Substitutions in a Helical Minibinder for a TolC Family Protein

The target was a TolC family protein from Pseudomonadota, possibly a single domain of it: MIAKLLAVDLAPQEAQAKAAIQIAALDTHRLQVSTDVWTQHASLKMETENLSHTTQLVQQSMKSLEIMQGRYLAGVGSMTDVLNAMSAYASAQEQHIEVTRSWQVNRLSLAGSLGRLGFWDLGDE

The starting binder had 66 residues: QDFAAAYRQGLIKLIEKFQKKFEEIDDDDVDAKKKLVQKFFKKILDMDKKAQKAAAEEAAEELKKQ

Here is the predicted structure of the unmutated complex.
């Protein structure tokens, strides 16, 4: 009688405990996806600032190259200044290309994570 | 990072070619030197336009592989 009563009481409690474990696993998964989105958003924000900075650096280095070319054509500049400006532009463009690529990957990865959040919700409707 | 390094290597090779051709021009031929400077500046501008397009396409292709 006691073992039968304990079996009946434990069966509902075991089912409740299994359900609680599954709910906790789902909540943990939701938290992980939300954390990934927040982390990706923060990374995208930082990369957007880097993109702005490297864009300005490329523009400034190209303007400097244009000026040094113009000075050389006017007979008041040196070839060393032109070559240095070309090298500075090459370095700036390498940085900008890398940041542009990283920014695009982060942007598309965030869109993918937001789609996974929507898919999770839409799957239950 | 291979794309960014490859682009920089392309610019370095262009700069080296420019420097070599500039040194081959007679010191007295100022007009030829000026024309060479203008030509290579235009080549760098053309490469700049291509780099922006290629970087965007490379990012899209990388995301497809993931």
């Amino acid at each position: 009688m006691i073992a039968k009563l304990l079996a009946v009481d434990l069966a509902p409690q075991e089912a409740q405990a299994k359900a609680a474990i599954q709910i906790a696993a789902l909540d943990t998964h939701r938290l992980q996806v939300s954390t990934d989105v927040w982390t990706q958003h923060a990374s995208l924000k930082m990369e957007t600032e880097n993109l702005s900075h490297t864009t300005q650096l490329v523009q400034q280095s190209m303007k400097s190259l244009e000026i040094m070319q113009g000075r050389y054509l006017a007979g008041v500049g040196s070839m060393t200044d032109v070559l240095n400006a070309m090298s500075a532009y090459a370095s700036a463009q390498e940085q900008h290309i890398e940041v542009t690529r990283s920014w695009q990957v982060n942007r598309l990865s965030l869109a993918g994570s937001l789609g996974r959040l929507g898919f999770w919700d839409l799957g239950d409707e | 990072q291979d794309f960014a390094a490859a682009y920089r290597q392309g610019l370095i090779k262009l700069i080296e070619k420019f420097q070599k051709k500039f040194e081959e021009i007679d010191d007295d031929d100022v007009d030829a030197k000026k024309k060479l400077v203008q030509k290579f500046f235009k080549k760098i501008l053309d490469m700049d336009k291509k780099a922006q397009k290629a970087a965007a396409e490379e990012a899209a292709e990388e995301l497809k592989k993931q």

The site was a helical surface running from target Met62 to Leu108, where nonpolar side chains such as Met79, Leu83, Met86 and Ile97 lay among polar and charged ones. The binder laid two helices against it. All structures and changes in binding described here were computed, and none was confirmed by measurement. Each mutant was compared with the parent, meaning the best design so far, and substitutions always refer to the binder.

1. F41M+A51S was predicted to destabilize the complex. In the parent, binder Phe41 lay against target Met62, Leu65, Glu66 and Gln69, while binder Ala51 only grazed target Gln93 and Ile97. The mutant could not be placed reliably, so its contacts were unknown. A flexible methionine may have covered this patch less well than a flat ring, although the serine could also have contributed.

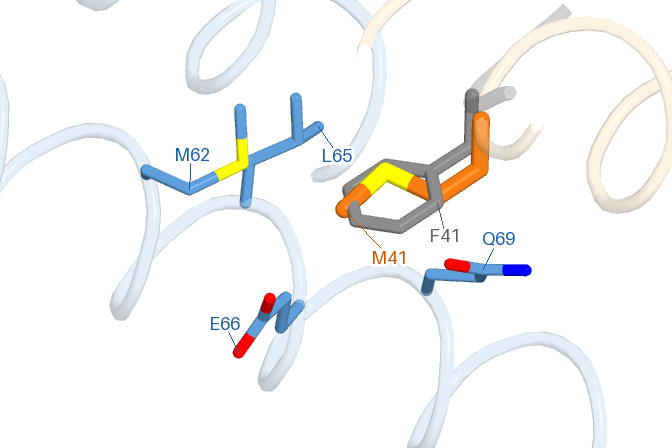
F41M beside target Met62, Leu65, Glu66 and Gln69, with the old side chain gray, the new one orange and target residues blue. These views use one predicted model apiece and draw its polar contacts as dashes; the text counts only contacts that most of the models share.

2. F41K+I44A was predicted to destabilize the complex greatly. Binder Ile44 had rested on target Leu65, Met86 and Tyr89, one helical turn from binder Phe41. No dependable arrangement emerged, but introducing a charge while shortening its neighbor probably eroded a continuous hydrophobic surface.

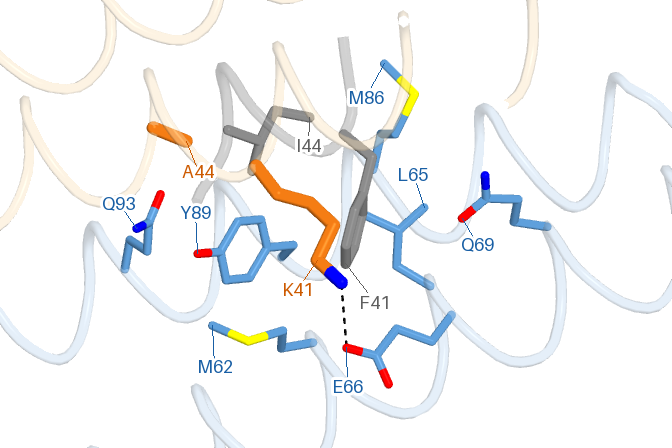
F41K+I44A with target Met62, Leu65, Glu66, Gln69, Met86, Tyr89 and Gln93.

3. For F22W+K34Q, a large destabilization was predicted. Binder Phe22 had contacted target Tyr72 and Met79, and binder Lys34 had lain against target Leu73 and hydrogen-bonded to its backbone. The mutant's position was uncertain. Tryptophan may have been too bulky, or glutamine too short to preserve the bond.

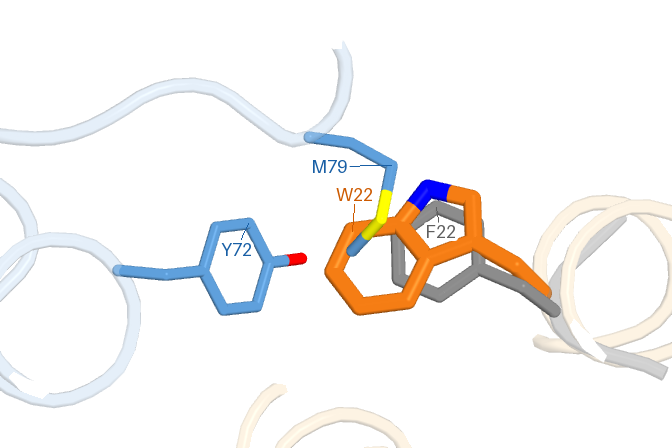
F22W laid onto the parent's pose, beside target Tyr72 and Met79.

4. F41K+Q52K was predicted to weaken the complex, and again gave no trustworthy placement. Binder Gln52 had made no persistent contact with the target, so suspicion fell on the loss of the ring that covered target Met62 and Leu65.

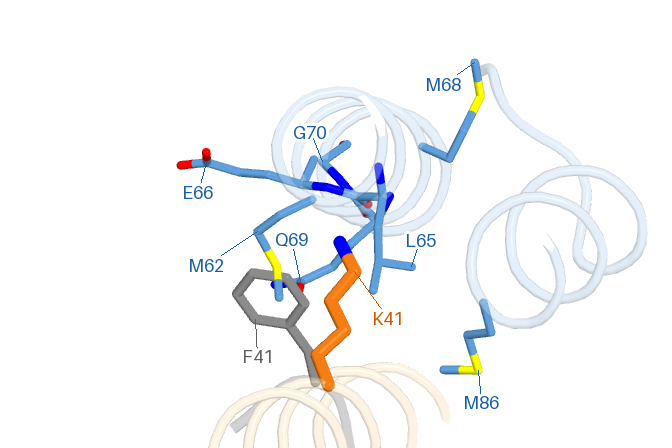
F41K laid onto the parent's pose, among target residues including Met62, Leu65, Glu66 and Gln69.

5. F22Y+L63I was predicted to stabilize the complex and became the parent. Binder Tyr22 kept the contact with target Met79 but not Tyr72, and binder Ile63 gave up the leucine's contact with target Leu108. Elsewhere, binder Val37 reached target Met79 and binder Asp48 reached target Met62, while other contacts lapsed. Neither new side chain added a partner, so the contacts left the gain unexplained.

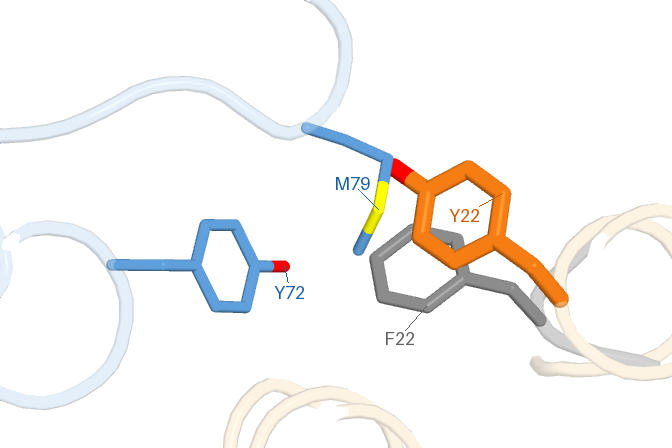
F22Y beside target Tyr72 and Met79.

6. R8K+I44L was predicted to be strongly destabilizing, although both substitutions were conservative. Binder Arg8 had formed a salt bridge with target Glu94, and binder Ile44 had met target Leu65, Met86 and Tyr89. No reliable model of the mutant complex was obtained. Lysine keeps the charge with less reach, and leucine keeps the volume but moves the branch, so either could have spoiled the fit.

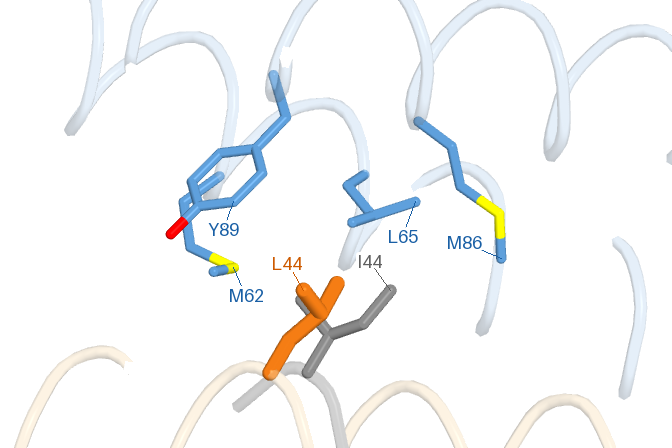
I44L with target Met62, Leu65, Met86 and Tyr89.

7. With Q19N+K34L, the predicted stability fell sharply. Binder Gln19 had touched target Leu83, and binder Lys34 had lain along target Tyr72 and Leu73. The new contacts could not be established, but asparagine is shorter than glutamine, and a leucine side chain cannot hydrogen-bond to the target backbone as the lysine had.

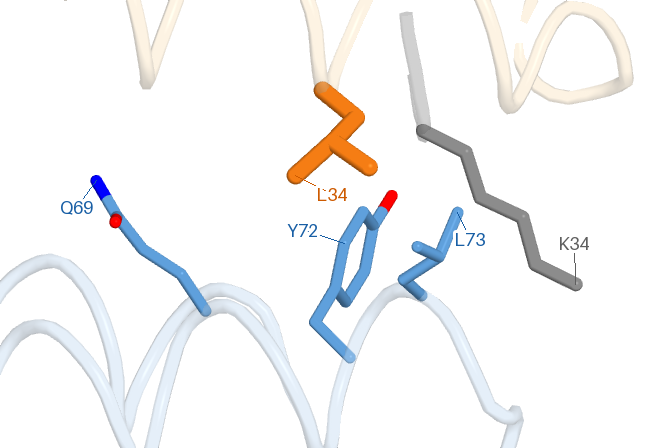
K34L near target Gln69, Tyr72 and Leu73.

8. Q38K+K65N was predicted to destabilize the complex severely and left its arrangement unresolved. Binder Gln38 had rested against target Leu73, whereas binder Lys65 had no regular partner. A new charge beside that leucine, a turn from binder Lys34, was a plausible but unproven cause.

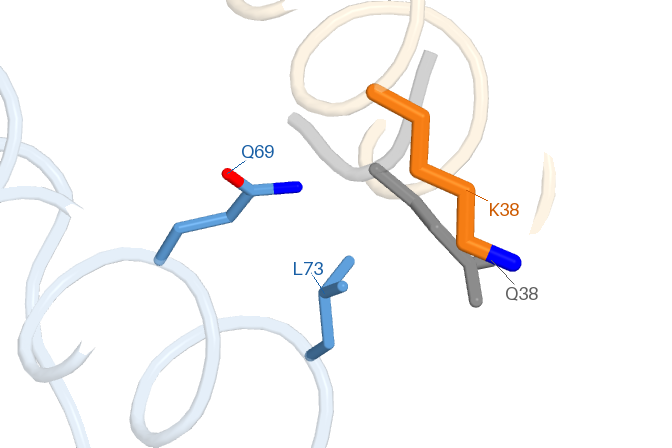
Q38K near target Gln69 and Leu73.

9. L11F+K21E was predicted to destabilize the complex. Binder Leu11 had contacted target Tyr89 and Ala90, and the phenylalanine instead met target Met86, Ser87 and Ala90. Binder Gln19 lost its contact with target Leu83. Binder position 21 stayed clear of the target, although reversing its charge might have affected the binder itself. The contacts did not settle which substitution was responsible.

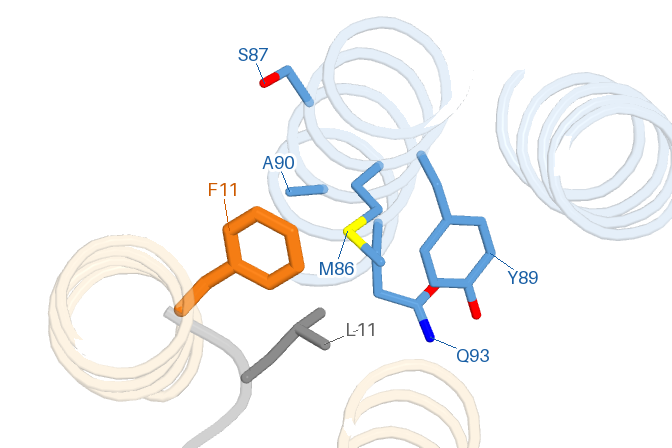
L11F with target Met86, Ser87, Tyr89, Ala90 and Gln93.

10. L11F+A55M was predicted to stabilize the complex, and both substitutions were carried forward. Binder Phe11 again met target Met86, Ser87 and Ala90. Binder Met55 reached target Ile97, which the alanine had not, and binder Tyr7 gained target Ala90 and Glu94, although the salt bridge from binder Arg8 disappeared. The contrast with mutant 9 suggested a benefit from methionine's nonpolar reach, but the absence of K21E could also have mattered.

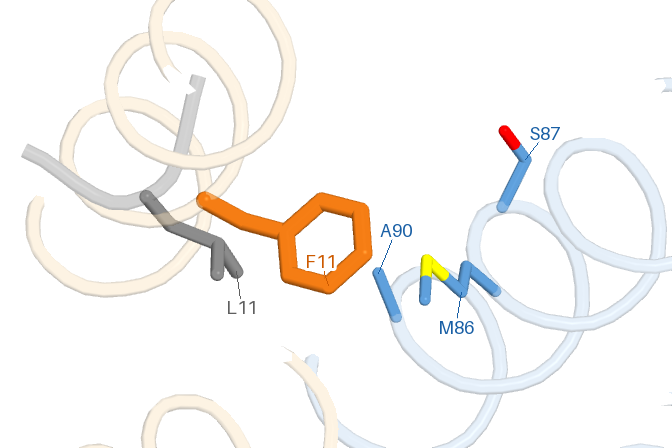
L11F beside target Met86, Ser87 and Ala90, with the old binder laid onto the new pose.

11. A loss of stability was predicted for A59P+I63E. Binder Pro59 only brushed target Arg101 and Gln104, much as the alanine had brushed the latter, and binder Glu63 came marginally into contact with target Leu108. Binder Glu58 lost contact with target Arg101, and binder Gln66 with target Leu108. Proline lacks a backbone amide hydrogen and may have distorted the end of the second helix.

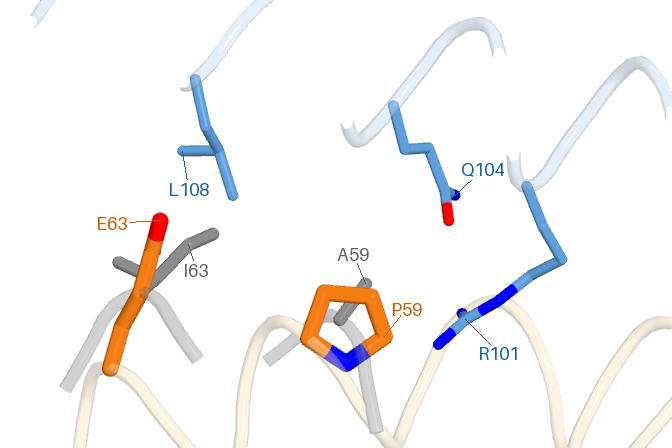
A59P+I63E near target Arg101, Gln104 and Leu108.

12. Y7W+F11L was predicted to destabilize the complex. Binder Trp7 retained target Gln93 and Ile97 but exchanged Ala90 and Glu94 for Tyr89. Binder Leu11 returned to target Tyr89 and Ala90, leaving Met86 and Ser87. Enlarging one side chain apparently did not make up for shrinking its neighbor.

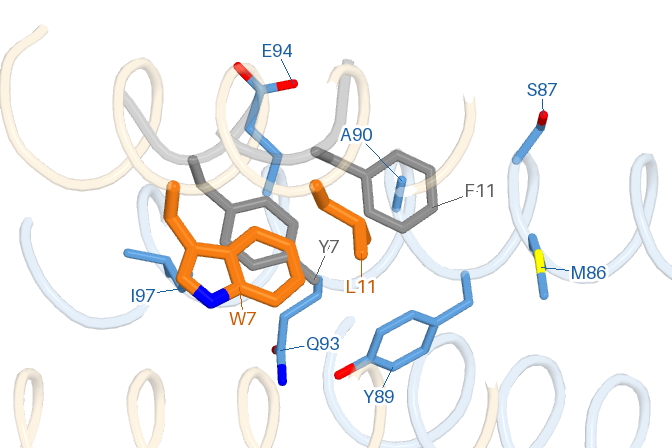
Y7W+F11L with target Met86, Ser87, Tyr89, Ala90, Gln93, Glu94 and Ile97.

13. F3I+Y22F left the predicted stability about the same, and the parent was retained. Binder position 3 moved from target Arg101 to Ile97. Binder Tyr22, which in this parent hydrogen-bonded to target Tyr72, gave way to a phenylalanine that lay against that residue and still met target Met79. The hydroxyl thus seemed dispensable, unless the two substitutions offset each other.

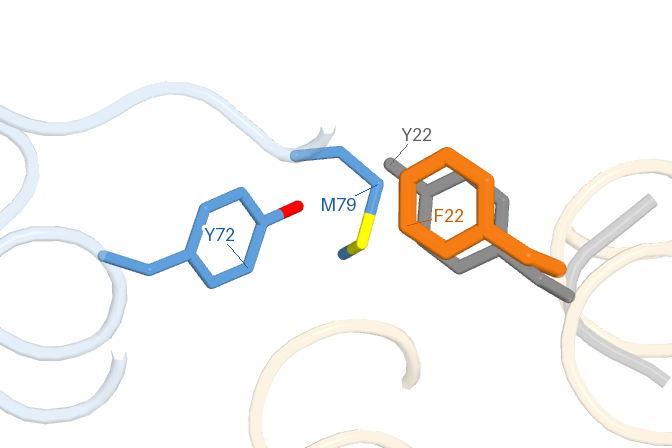
Y22F beside target Tyr72 and Met79.

14. M55S+A59L was predicted to destabilize the complex substantially. Binder Leu59 made fuller contact with target Gln104 than alanine had, but binder Ser55 no longer reached target Ile97. Binder Glu58 also parted from target Arg101. The result was consistent with a need for a long nonpolar side chain at binder position 55, though the leucine might have shared the blame.

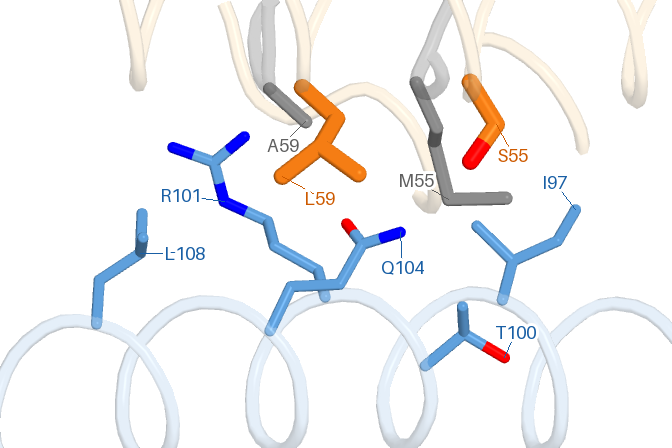
M55S+A59L with target Ile97, Thr100, Arg101, Gln104 and Leu108.

15. For R8K+F11N, the prediction was a much less stable complex. Binder Lys8 still contacted target Glu94, but binder Asn11 kept only target Ala90, losing Met86 and Ser87. Binder Asp48 also lost its packing against target Tyr89. A small polar amide probably suited this largely nonpolar patch poorly, although R8K had now appeared in both this mutant and mutant 6 and could not be cleared.

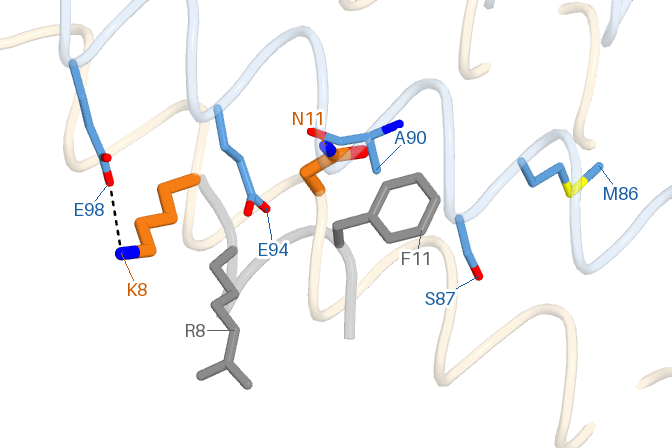
R8K+F11N with target Met86, Ser87, Ala90, Glu94 and Glu98.

16. F11L+L45F was predicted to destabilize the complex markedly. Binder Phe45 lay more fully against target Met62 than the leucine had, and binder Arg8 regained its salt bridge. However, binder Leu11 again left target Met86 and Ser87, and binder Tyr7 lost target Ala90 and Glu94. Together with mutant 12, this suggested that the parent preferred phenylalanine at position 11.

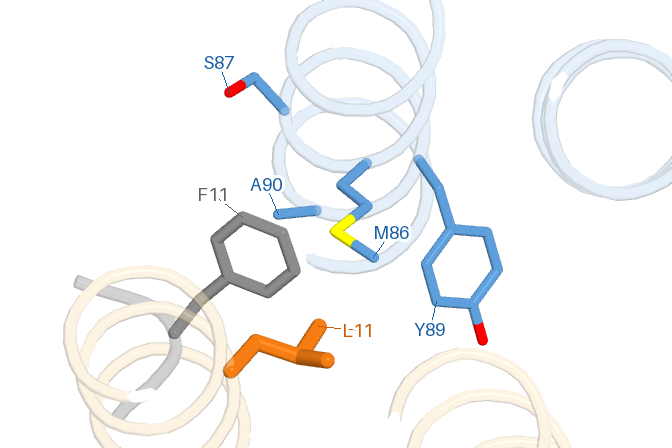
F11L with target Met86, Ser87, Tyr89 and Ala90.

17. Q9K+I15L was predicted to stabilize the complex and became the parent. Binder position 9 stayed away from the target, and binder Leu15 only skimmed target Leu83, Met86 and Ser87, whereas isoleucine had sat against Met86. The gains lay in and beyond the second helix, where binder Met55 reached target Arg101, binder Ala59 closed on target Gln104, and binder Gln66 hydrogen-bonded to the backbone of target Leu108. Binder Glu58 lost its salt bridge to target Arg101. Leucine favors helices more than isoleucine does, so the effect may have been indirect.

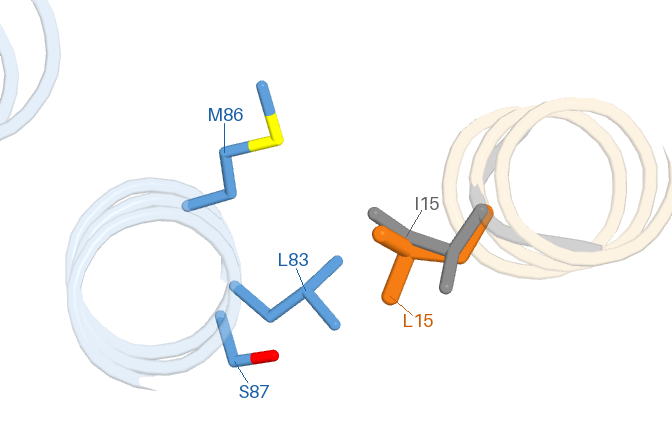
I15L near target Leu83, Met86 and Ser87.

18. A51S+E58V was predicted to be essentially neutral and was not kept. Before and after, binder position 51 only grazed target Ile97, and binder position 58 only grazed target Arg101. Such peripheral positions apparently tolerated changes in polarity, which also made F41M the likelier cause of the loss in mutant 1.

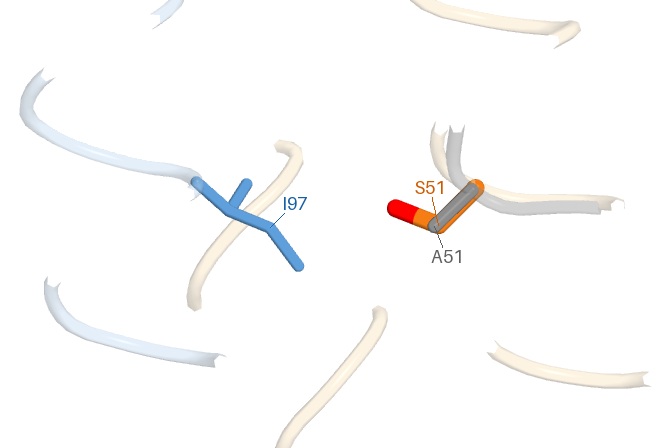
A51S beside target Ile97.

19. E58K+E61K made no appreciable difference to the predicted stability, and the parent stood. Binder Lys58 remained at the fringe of target Arg101, and binder position 61 had no lasting contact in either form. That even charge reversal was tolerated suggested that neither glutamate contributed much in this parent.

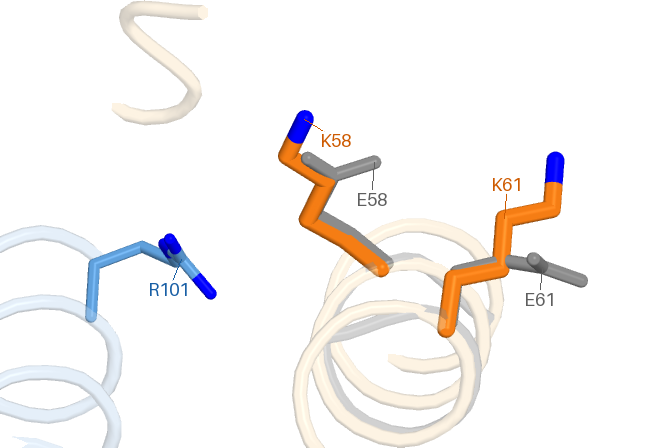
E58K+E61K with target Arg101.

The best design was mutant 17, which carried Q9K+L11F+I15L+F22Y+A55M+L63I and was predicted to form a far more stable complex than the starting binder, with a confidently modelled interface: QDFAAAYRKGFIKLLEKFQKKYEEIDDDDVDAKKKLVQKFFKKILDMDKKAQKAMAEEAAEEIKKQ

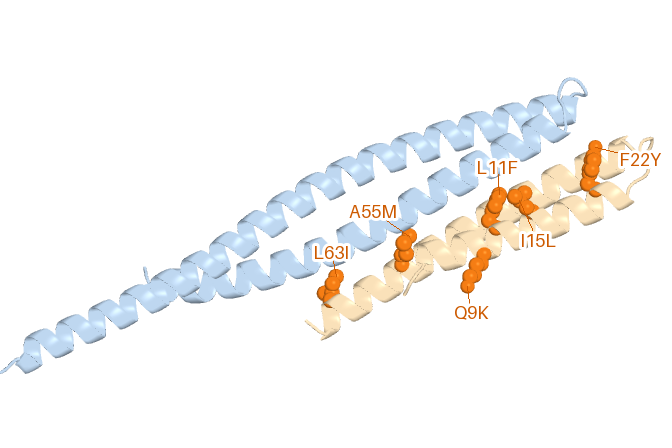
The whole final complex, with the target pale blue, the binder pale orange and side chains that differ from the start as orange spheres.

The predictions favored a long, mostly hydrophobic binder face, although paired substitutions left each position's role an inference. Its center called for binder Phe41 over target Met62 and Leu65, binder Ile44 against target Met86 and Tyr89, and binder Phe11 over target Met86 and Ala90. Binder Tyr7 and the long, nonpolar Met55 covered target Ile97, and either phenylalanine or tyrosine at binder position 22 suited target Met79. Binder Phe18 and Val37 and the hydrogen bond from binder Asp48 to target Tyr89 also featured in the final model, but were never varied.

Among polar residues, the predictions favored keeping binder Lys34 and Gln38 at target Leu73, and binder Arg8 near target Glu94. They disfavored mutants with smaller or polar side chains at binder positions 11, 41, 44 and 55, tryptophan at 7 or 22, or proline at 59. Binder positions 51, 58 and 61 offered the most room for change.